The target was a YggU family protein from the Parcubacteria group, or possibly one domain of it. The binder, a nanobody, sat against a site formed by several strands and their adjoining loops.

Target sequence: MYIKVEVLAGAKEESVEKTGCDSFVISVREKAEQNSANRRILELIRTEFGGRGVVVKIISGHHSPRKILSVEKPPPRRPAEEARKNPPEKRDLK

Starting nanobody sequence: QVQLQESGGGLVQAGGSLRLSCKASGISISSVVFTWYRQAPGKERELVALIIASGEAFTVDSVKGRFTISRDNVQNTVYLEMNNLKPEDTAVYYCNADDFRANPWYWGQGTQVTVSS

Predicted starting complex, target first:
């Protein structure tokens, strides 16, 4: 699946907010000129989509506040594992 | 002024094919990201395929192998070739453009695709 992200770099607080069916606004503490901002964005989105086994890549906008990411979830687990759900949550990091 | 005009929708039987067109004016399609979305009645609008400024194309898993996005830079037009159509592909199809400068995103008015069983 693909998502569109607008990044607010150098923010005081981290946040991930869904703004549309495939759109997110992400705030990170890292500065825009550092590769660490991109790494943190990928990490936050991976967590938003379930964490374990989720693969997130930037496919457009590596050096832009507006990015397109690919999100690939792992194959379906066995039924017993699929019965365990993590609730969706907005992550606030300090 | 940016404008997007979809065309090529219609009624088709299951297993059939259609090609949608999105003609752009006011922007060069080689400098933007183009996305095809669809919205079925009672459902959220969903991304179907996109083509980035480099020309690399991507499709979602539900239509992979059946749908192909492409572009013609001379005619400034983006296409969605849809093959082996299924009733669940019935939706209004929208093209969308992002030039990384504009906020909001540019949208077409949509074209109806109806796939009969």
């Amino acid at each position: 699946m693909y998502i569109k992200v607008e990044v607010l770099a150098g923010a005081k607080e981290e946040s991930v907010e869904k703004t549309g069916c495939d759109s997110f606004v992400i705030s990170v503490r890292e500065k825009a000129e550092q590769n660490s901002a991109n790494r943190r964005i990928l990490e936050l989105i991976r967590t938003e989509f379930g964490g374990r086994g989720v693969v997130v890549k930037i496919i457009s906008g590596h050096h832009s506040p507006r990015k397109i990411l690919s999100v690939e979830k792992p194959p379906p687990r066995r039924p017993a594992e699929e019965a365990r759900k993590n609730p969706p949550e907005k992550r606030d990091l300090k | 002024q940016v404008q997007l005009q979809e065309s090529g929708g219609g009624l088709v039987q299951a297993g059939g094919s259609l090609r949608l067109s999105c003609k752009a004016s006011g922007i060069s399609i080689s400098s933007v990201v183009f996305t095809w979305y669809r919205q079925a009645p009672g459902k959220e609008r969903e991304l179907v395929a996109l083509i980035i400024a480099s020309g690399e194309a991507f499709t979602v898993d539900s239509v992979k192998g059946r749908f192909t996005i492409s572009r013609d830079n001379v005619q400034n037009t983006v296409y969605l070739e849809m093959n082996n159509l299924k009733p669940e592909d019935t939706a209004v199809y929208y093209c969308n453009a992002d030039d990384f400068r504009a906020n909001p995103w540019y949208w077409g008015q949509g074209t109806q695709v109806t796939v009969s069983s």

All structures and effects on binding described here came from computation, not from experiment. Residues are numbered sequentially along each chain, not by an antibody convention.

In the starting model, the nanobody's L47, L50 and F58 gathered around target Y2, with F58 also reaching target I59 and binder I52 resting on target S60. Binder T35, Y37 and N96 hydrogen-bonded to target K4, and Y37 also to target D22. In the nanobody's CDR3, D98 formed a salt bridge with target R66, F100 lay against target G61 and S64, and W105 leaned on target K4 and R66.

Each mutant was built from, and compared with, the best design so far, called the incumbent.

## Mutant F58P

With F58P in CDR2, predicted binding stayed about where it was. The phenylalanine had contacted target Y2 and I59, whereas the smaller proline reached only Y2. A backbone hydrogen bond to target R66 also passed from binder A102 to N103. The aromatic ring therefore seemed dispensable, but the starting design remained the incumbent.

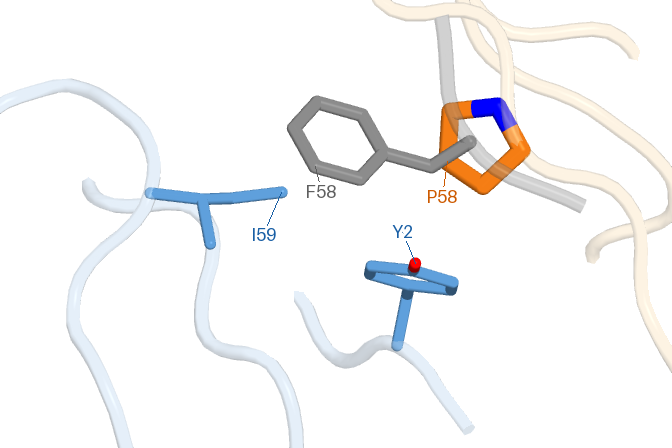
F58P beside target Y2 and I59, with the old side chain in gray, the new one in orange and target residues in blue. Dashes in these pictures mark polar contacts in a single prediction; the text counts only contacts that most of the models share.

## Mutant F58A/N96F/F100Y

With F58A/N96F/F100Y, the modeled complex seemed more loosely bound. No reliable pose emerged, so the new contacts were unknown. Phenylalanine could not replace the hydrogen bond from N96 to target K4, and alanine offered less surface to target Y2 and I59, but neither edit could be separated from the tyrosine at 100.

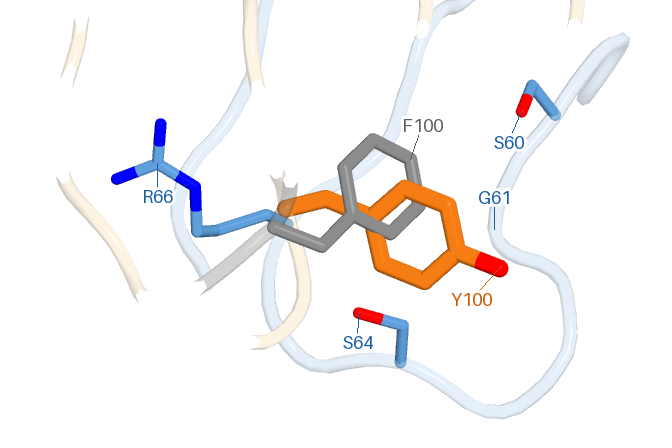
F100Y, laid onto the earlier design's pose, near target S60, G61, S64 and R66.

## Mutant T59L/F100W

When T59L/F100W was modeled, the complex was destabilized. Binder T59 had only grazed target Y2, while F100 had rested on the loop at target G61 and S64. Tryptophan may have been too bulky there, although the mutant could not be placed with enough certainty to tell.

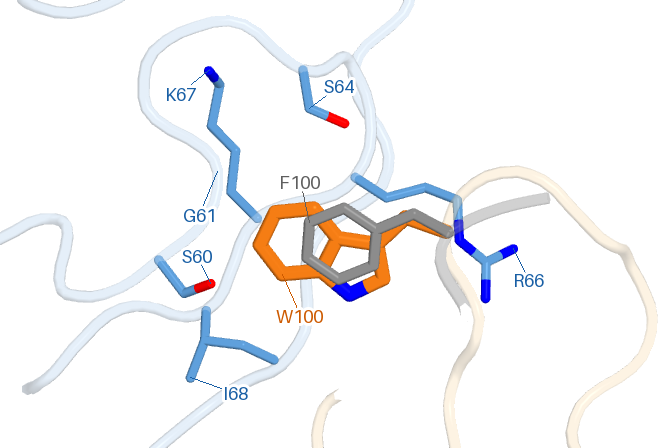
F100W, overlaid on the earlier pose, among target S60, G61, S64, R66, K67 and I68.

## Mutant D98N/F100Y

The predicted grip of the D98N/F100Y mutant loosened. Asparagine kept the shape of aspartate but removed the negative charge that had paired with target R66, and tyrosine added a hydroxyl to the ring beside target G61 and S64. Either might have been costly, and the model was too uncertain to show what replaced the old contacts.

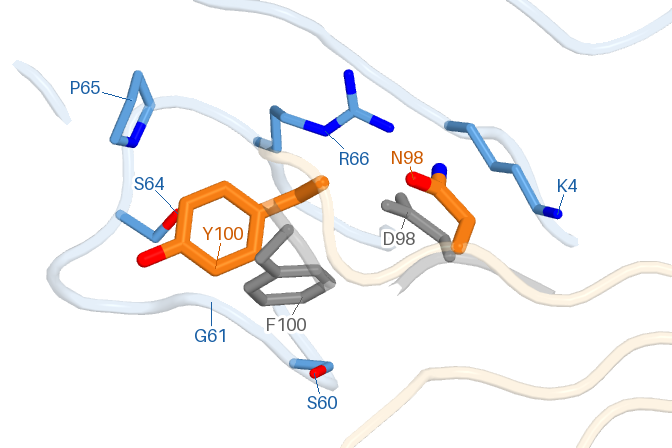
D98N and F100Y, superimposed on the earlier pose, with target K4, G61, S64 and R66.

## Mutant D98S/F100Y

Making D98S/F100Y lowered computed binding. Serine, short and neutral, could not form a salt bridge with target R66 either, and again there was no trustworthy pose. The result was consistent with a useful charge at binder position 98, but both replacements came with F100Y, which could itself have explained the losses.

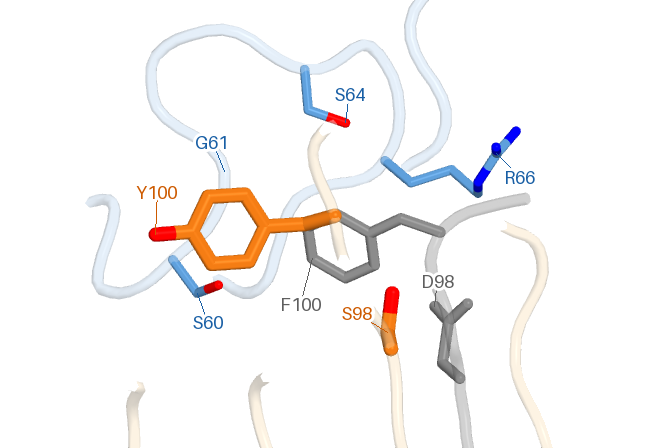
D98S and F100Y with target S60, G61, S64 and R66.

## Mutant T35S/L50M

With T35S/L50M, the complex was predicted to be less tightly bound. T35 had both hydrogen-bonded to and pressed against target K4, and L50 had lain against target Y2. Serine lacked a methyl group and methionine was more flexible, so these conservative edits may have slackened the fit. Their actual placement remained unresolved.

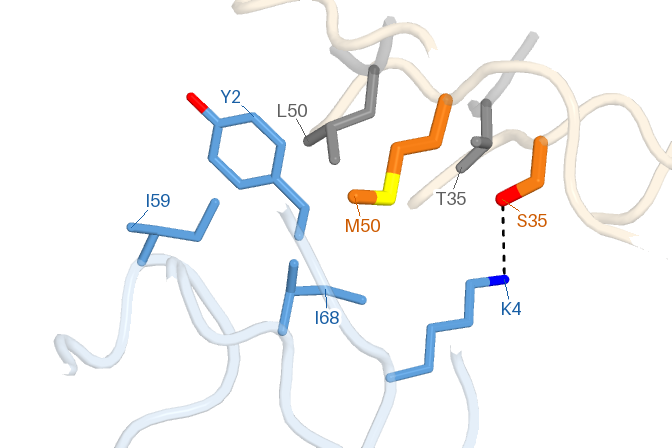
T35S and L50M near target Y2, K4, I59 and I68.

## Mutant F100L/N103L

When F100L/N103L was modeled, the complex was greatly stabilized, and this mutant became the incumbent. Whereas F100 had lain on the loop at target G61 and S64, L100 settled against the target's strand residues S60, R66 and I68 and made a backbone-to-backbone hydrogen bond with R66.

A branched aliphatic side chain plausibly suited the isoleucine and the arginine's hydrocarbon stem while letting the main chains approach. Binder position 103 only brushed target R66 before and after, so the contacts pointed to L100, although neither edit was tested alone.

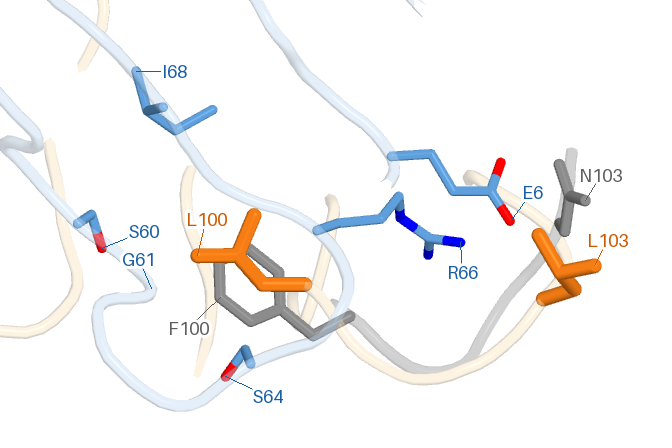
F100L and N103L with target E6, S60, G61, S64, R66 and I68.

## Mutant A53E

The modeled grip of the A53E mutant tightened. The CDR2 alanine had made no consistent contact, but the longer glutamate reached target S60 and formed a hydrogen bond. That added polar contact was the likely source of the gain, and A53E joined F100L/N103L in the incumbent.

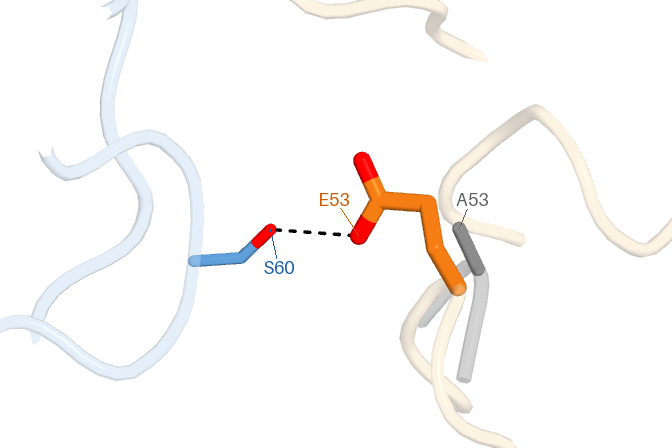
A53E beside target S60.

## Mutant L50A/I52L/T59S

Introducing L50A/I52L/T59S sent predicted binding sharply down. In the incumbent, L50 had contacted target Y2 and I68, I52 had met target S60, and T59 had skimmed target Y2. Shortening L50 to alanine may have left a hollow beside nonpolar side chains, but with three edits and no dependable pose, this remained a guess.

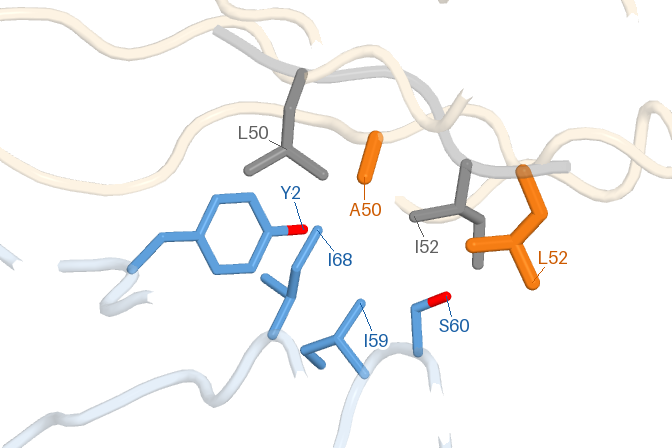
L50A and I52L near target Y2, I59, S60 and I68.

## Mutant I52L/R101K

With I52L/R101K, the computed complex seemed more loosely bound. L52 rested on target S60 as isoleucine had, and K101 made a backbone hydrogen bond to target R66, where arginine had hardly met target S64 and R66. However, binder E53 lost its hydrogen bond to target S60, which may have outweighed the new bond.

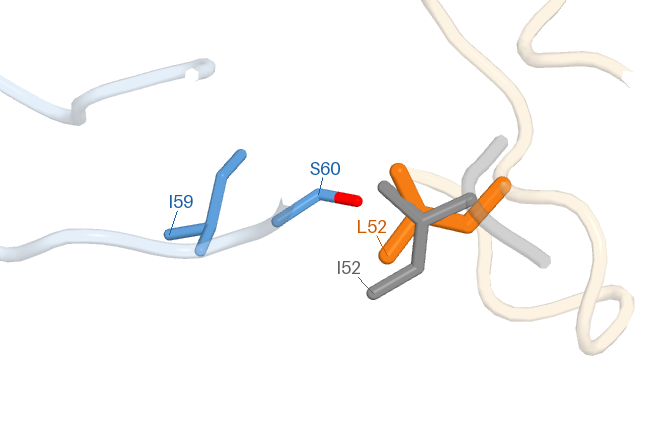
I52L beside target I59 and S60.

## Mutant T35D/L100E

When T35D/L100E was modeled, the complex was strongly destabilized. T35 had by then only a glancing contact with target K4, whereas L100 was seated against target S60, R66 and I68. Acids might look like natural partners for K4 and R66, but a charge in leucine's partly nonpolar niche was probably costly. No convincing pose was available to check this.

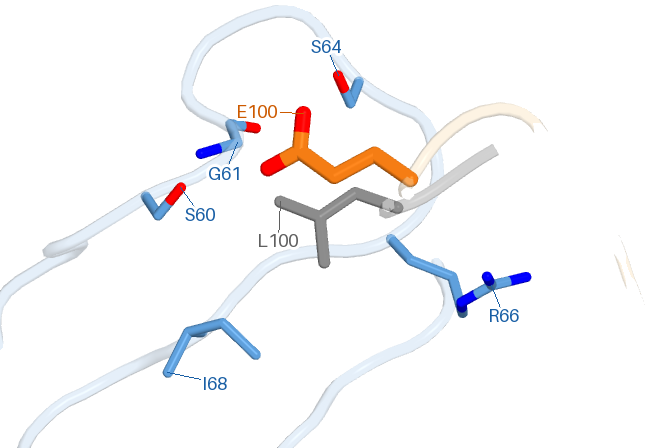
L100E, laid onto the earlier pose, among target S60, G61, S64, R66 and I68.

## Mutant I52L/F58Y/R101P

The predicted grip of the I52L/F58Y/R101P mutant loosened markedly. Y58 kept the contacts with target Y2 and I59, but L52 scarcely reached target S60, and binder E53 lost its bond there. P101 lay closer against the target loop, at S64 and P65, and binder W105 regained target K4. Meanwhile, L100 lost both target I68 and its backbone bond to target R66. Proline's rigid backbone may have pulled its neighbor out of place.

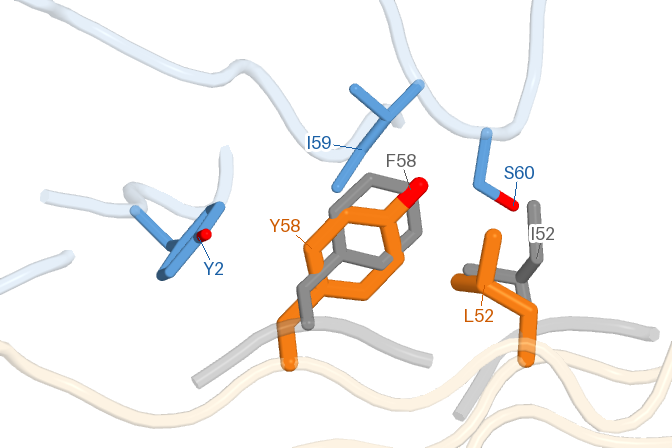
I52L and F58Y with target Y2, I59 and S60.

## Mutant E53P/L100D

Making E53P/L100D reduced computed binding by a wide margin. Proline gave up the hydrogen bond to target S60. D100 left leucine's seat on target S60, R66 and I68, instead touching target S64 and forming a backbone hydrogen bond to it. This loop contact appeared to be a poor exchange for those on the strands.

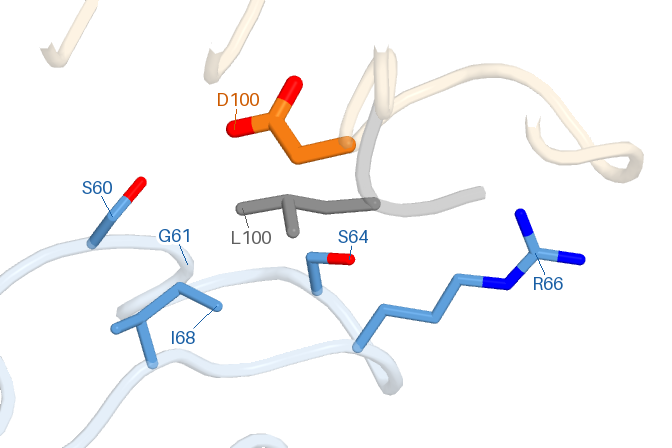
L100D among target S60, G61, S64, R66 and I68.

## Mutant I52L/R101K/W105Q

With I52L/R101K/W105Q, the modeled complex seemed more tightly bound, and all three edits entered the incumbent. As in I52L/R101K, L52 stayed on target S60, K101 gained a backbone bond to target R66, and E53 lost its hydrogen bond. That pair alone had fared worse, so W105Q made the difference in this background.

W105 had held no steady contact in the previous incumbent, and Q105 only grazed target K4 and R66, so local contacts did not explain the gain. Elsewhere, binder D98 gained a salt bridge to target K4, binder E44 bonded to the backbone of target C21, and binder L47 made a backbone bond to target D22, which binder Y37 released. Removing the bulky ring perhaps let the nanobody settle differently.

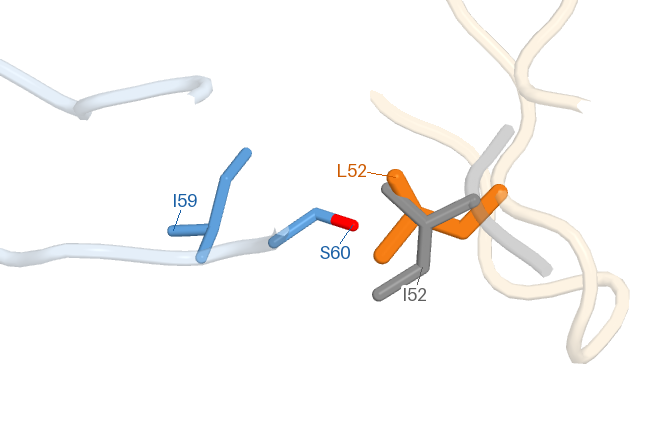
I52L with target I59 and S60.

## Mutant T59I/L100T/L103F

When T59I/L100T/L103F was modeled, the complex was severely destabilized. Binder position 59 stayed marginal, but the smaller, polar T100 traded leucine's contacts for a backbone bond to target S64, and F103 lost the backbone bond that L103 had by then formed with target R66. Binder Y37 regained target D22, while the bonds from E44 and L47 disappeared, as did a salt bridge from D99 to target R66. Losing the leucine anchor may have unsettled the wider interface.

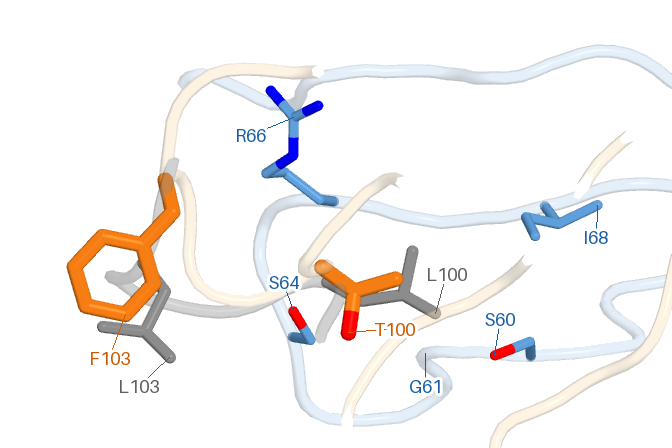
L100T and L103F near target S60, G61, S64, R66 and I68.

## Mutant F58H

The predicted grip of the F58H mutant neither tightened nor loosened appreciably. Histidine preserved the contacts with target Y2 and I59 and added a hydrogen bond to Y2, while binder L47 and D98 nestled against target D22 and R66, respectively. The extra contacts brought no clear benefit, and the incumbent was kept.

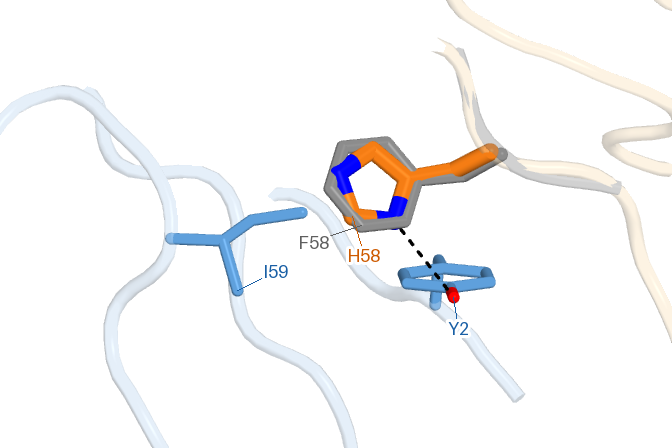
F58H beside target Y2 and I59.

## What the predictions favored

The best design carried I52L/A53E/F100L/R101K/N103L/W105Q. It was predicted to bind far better than the starting nanobody, with moderate confidence in its modeled interface.

Final nanobody sequence: QVQLQESGGGLVQAGGSLRLSCKASGISISSVVFTWYRQAPGKERELVALILESGEAFTVDSVKGRFTISRDNVQNTVYLEMNNLKPEDTAVYYCNADDLKALPQYWGQGTQVTVSS

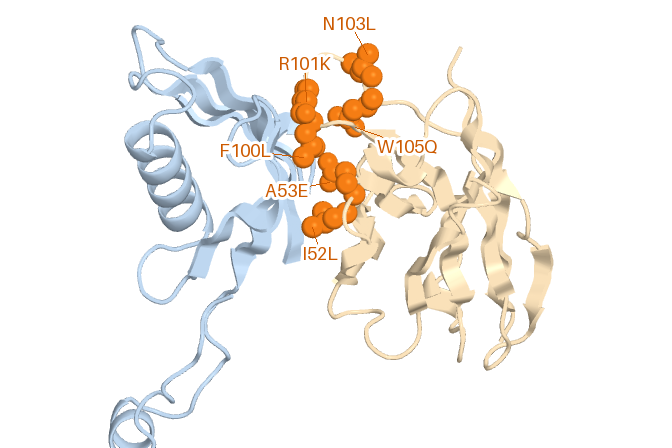
The whole final complex, with the target in pale blue, the binder in pale orange and side chains that differ from the start as orange spheres.

The predictions favored a CDR3 organized around target R66. Leucine at binder position 100 fitted against target S60, R66 and I68, positions 100, 101 and 103 supplied backbone hydrogen bonds, and the acidic D98 and D99 paired with the arginine's charge. Target K4 was met by binder D98 and the polar N96.

Nonpolar binder residues carried much of the rest: L47, L50 and F58 around target Y2, V33 on target I68, and L52 on target S60. Framework E44 and L47 added hydrogen bonds at target C21 and D22. Binder position 58 tolerated proline or histidine, glutamate at 53 helped although its bond did not persist, and glutamine beat tryptophan at 105 alongside I52L/R101K.

The predictions disfavored aromatic, acidic or small polar residues in place of the binder's L100, along with a neutral residue at 98, proline at 101, and alanine or methionine at 50. All of these came with other edits, so they were patterns to avoid rather than individually established causes.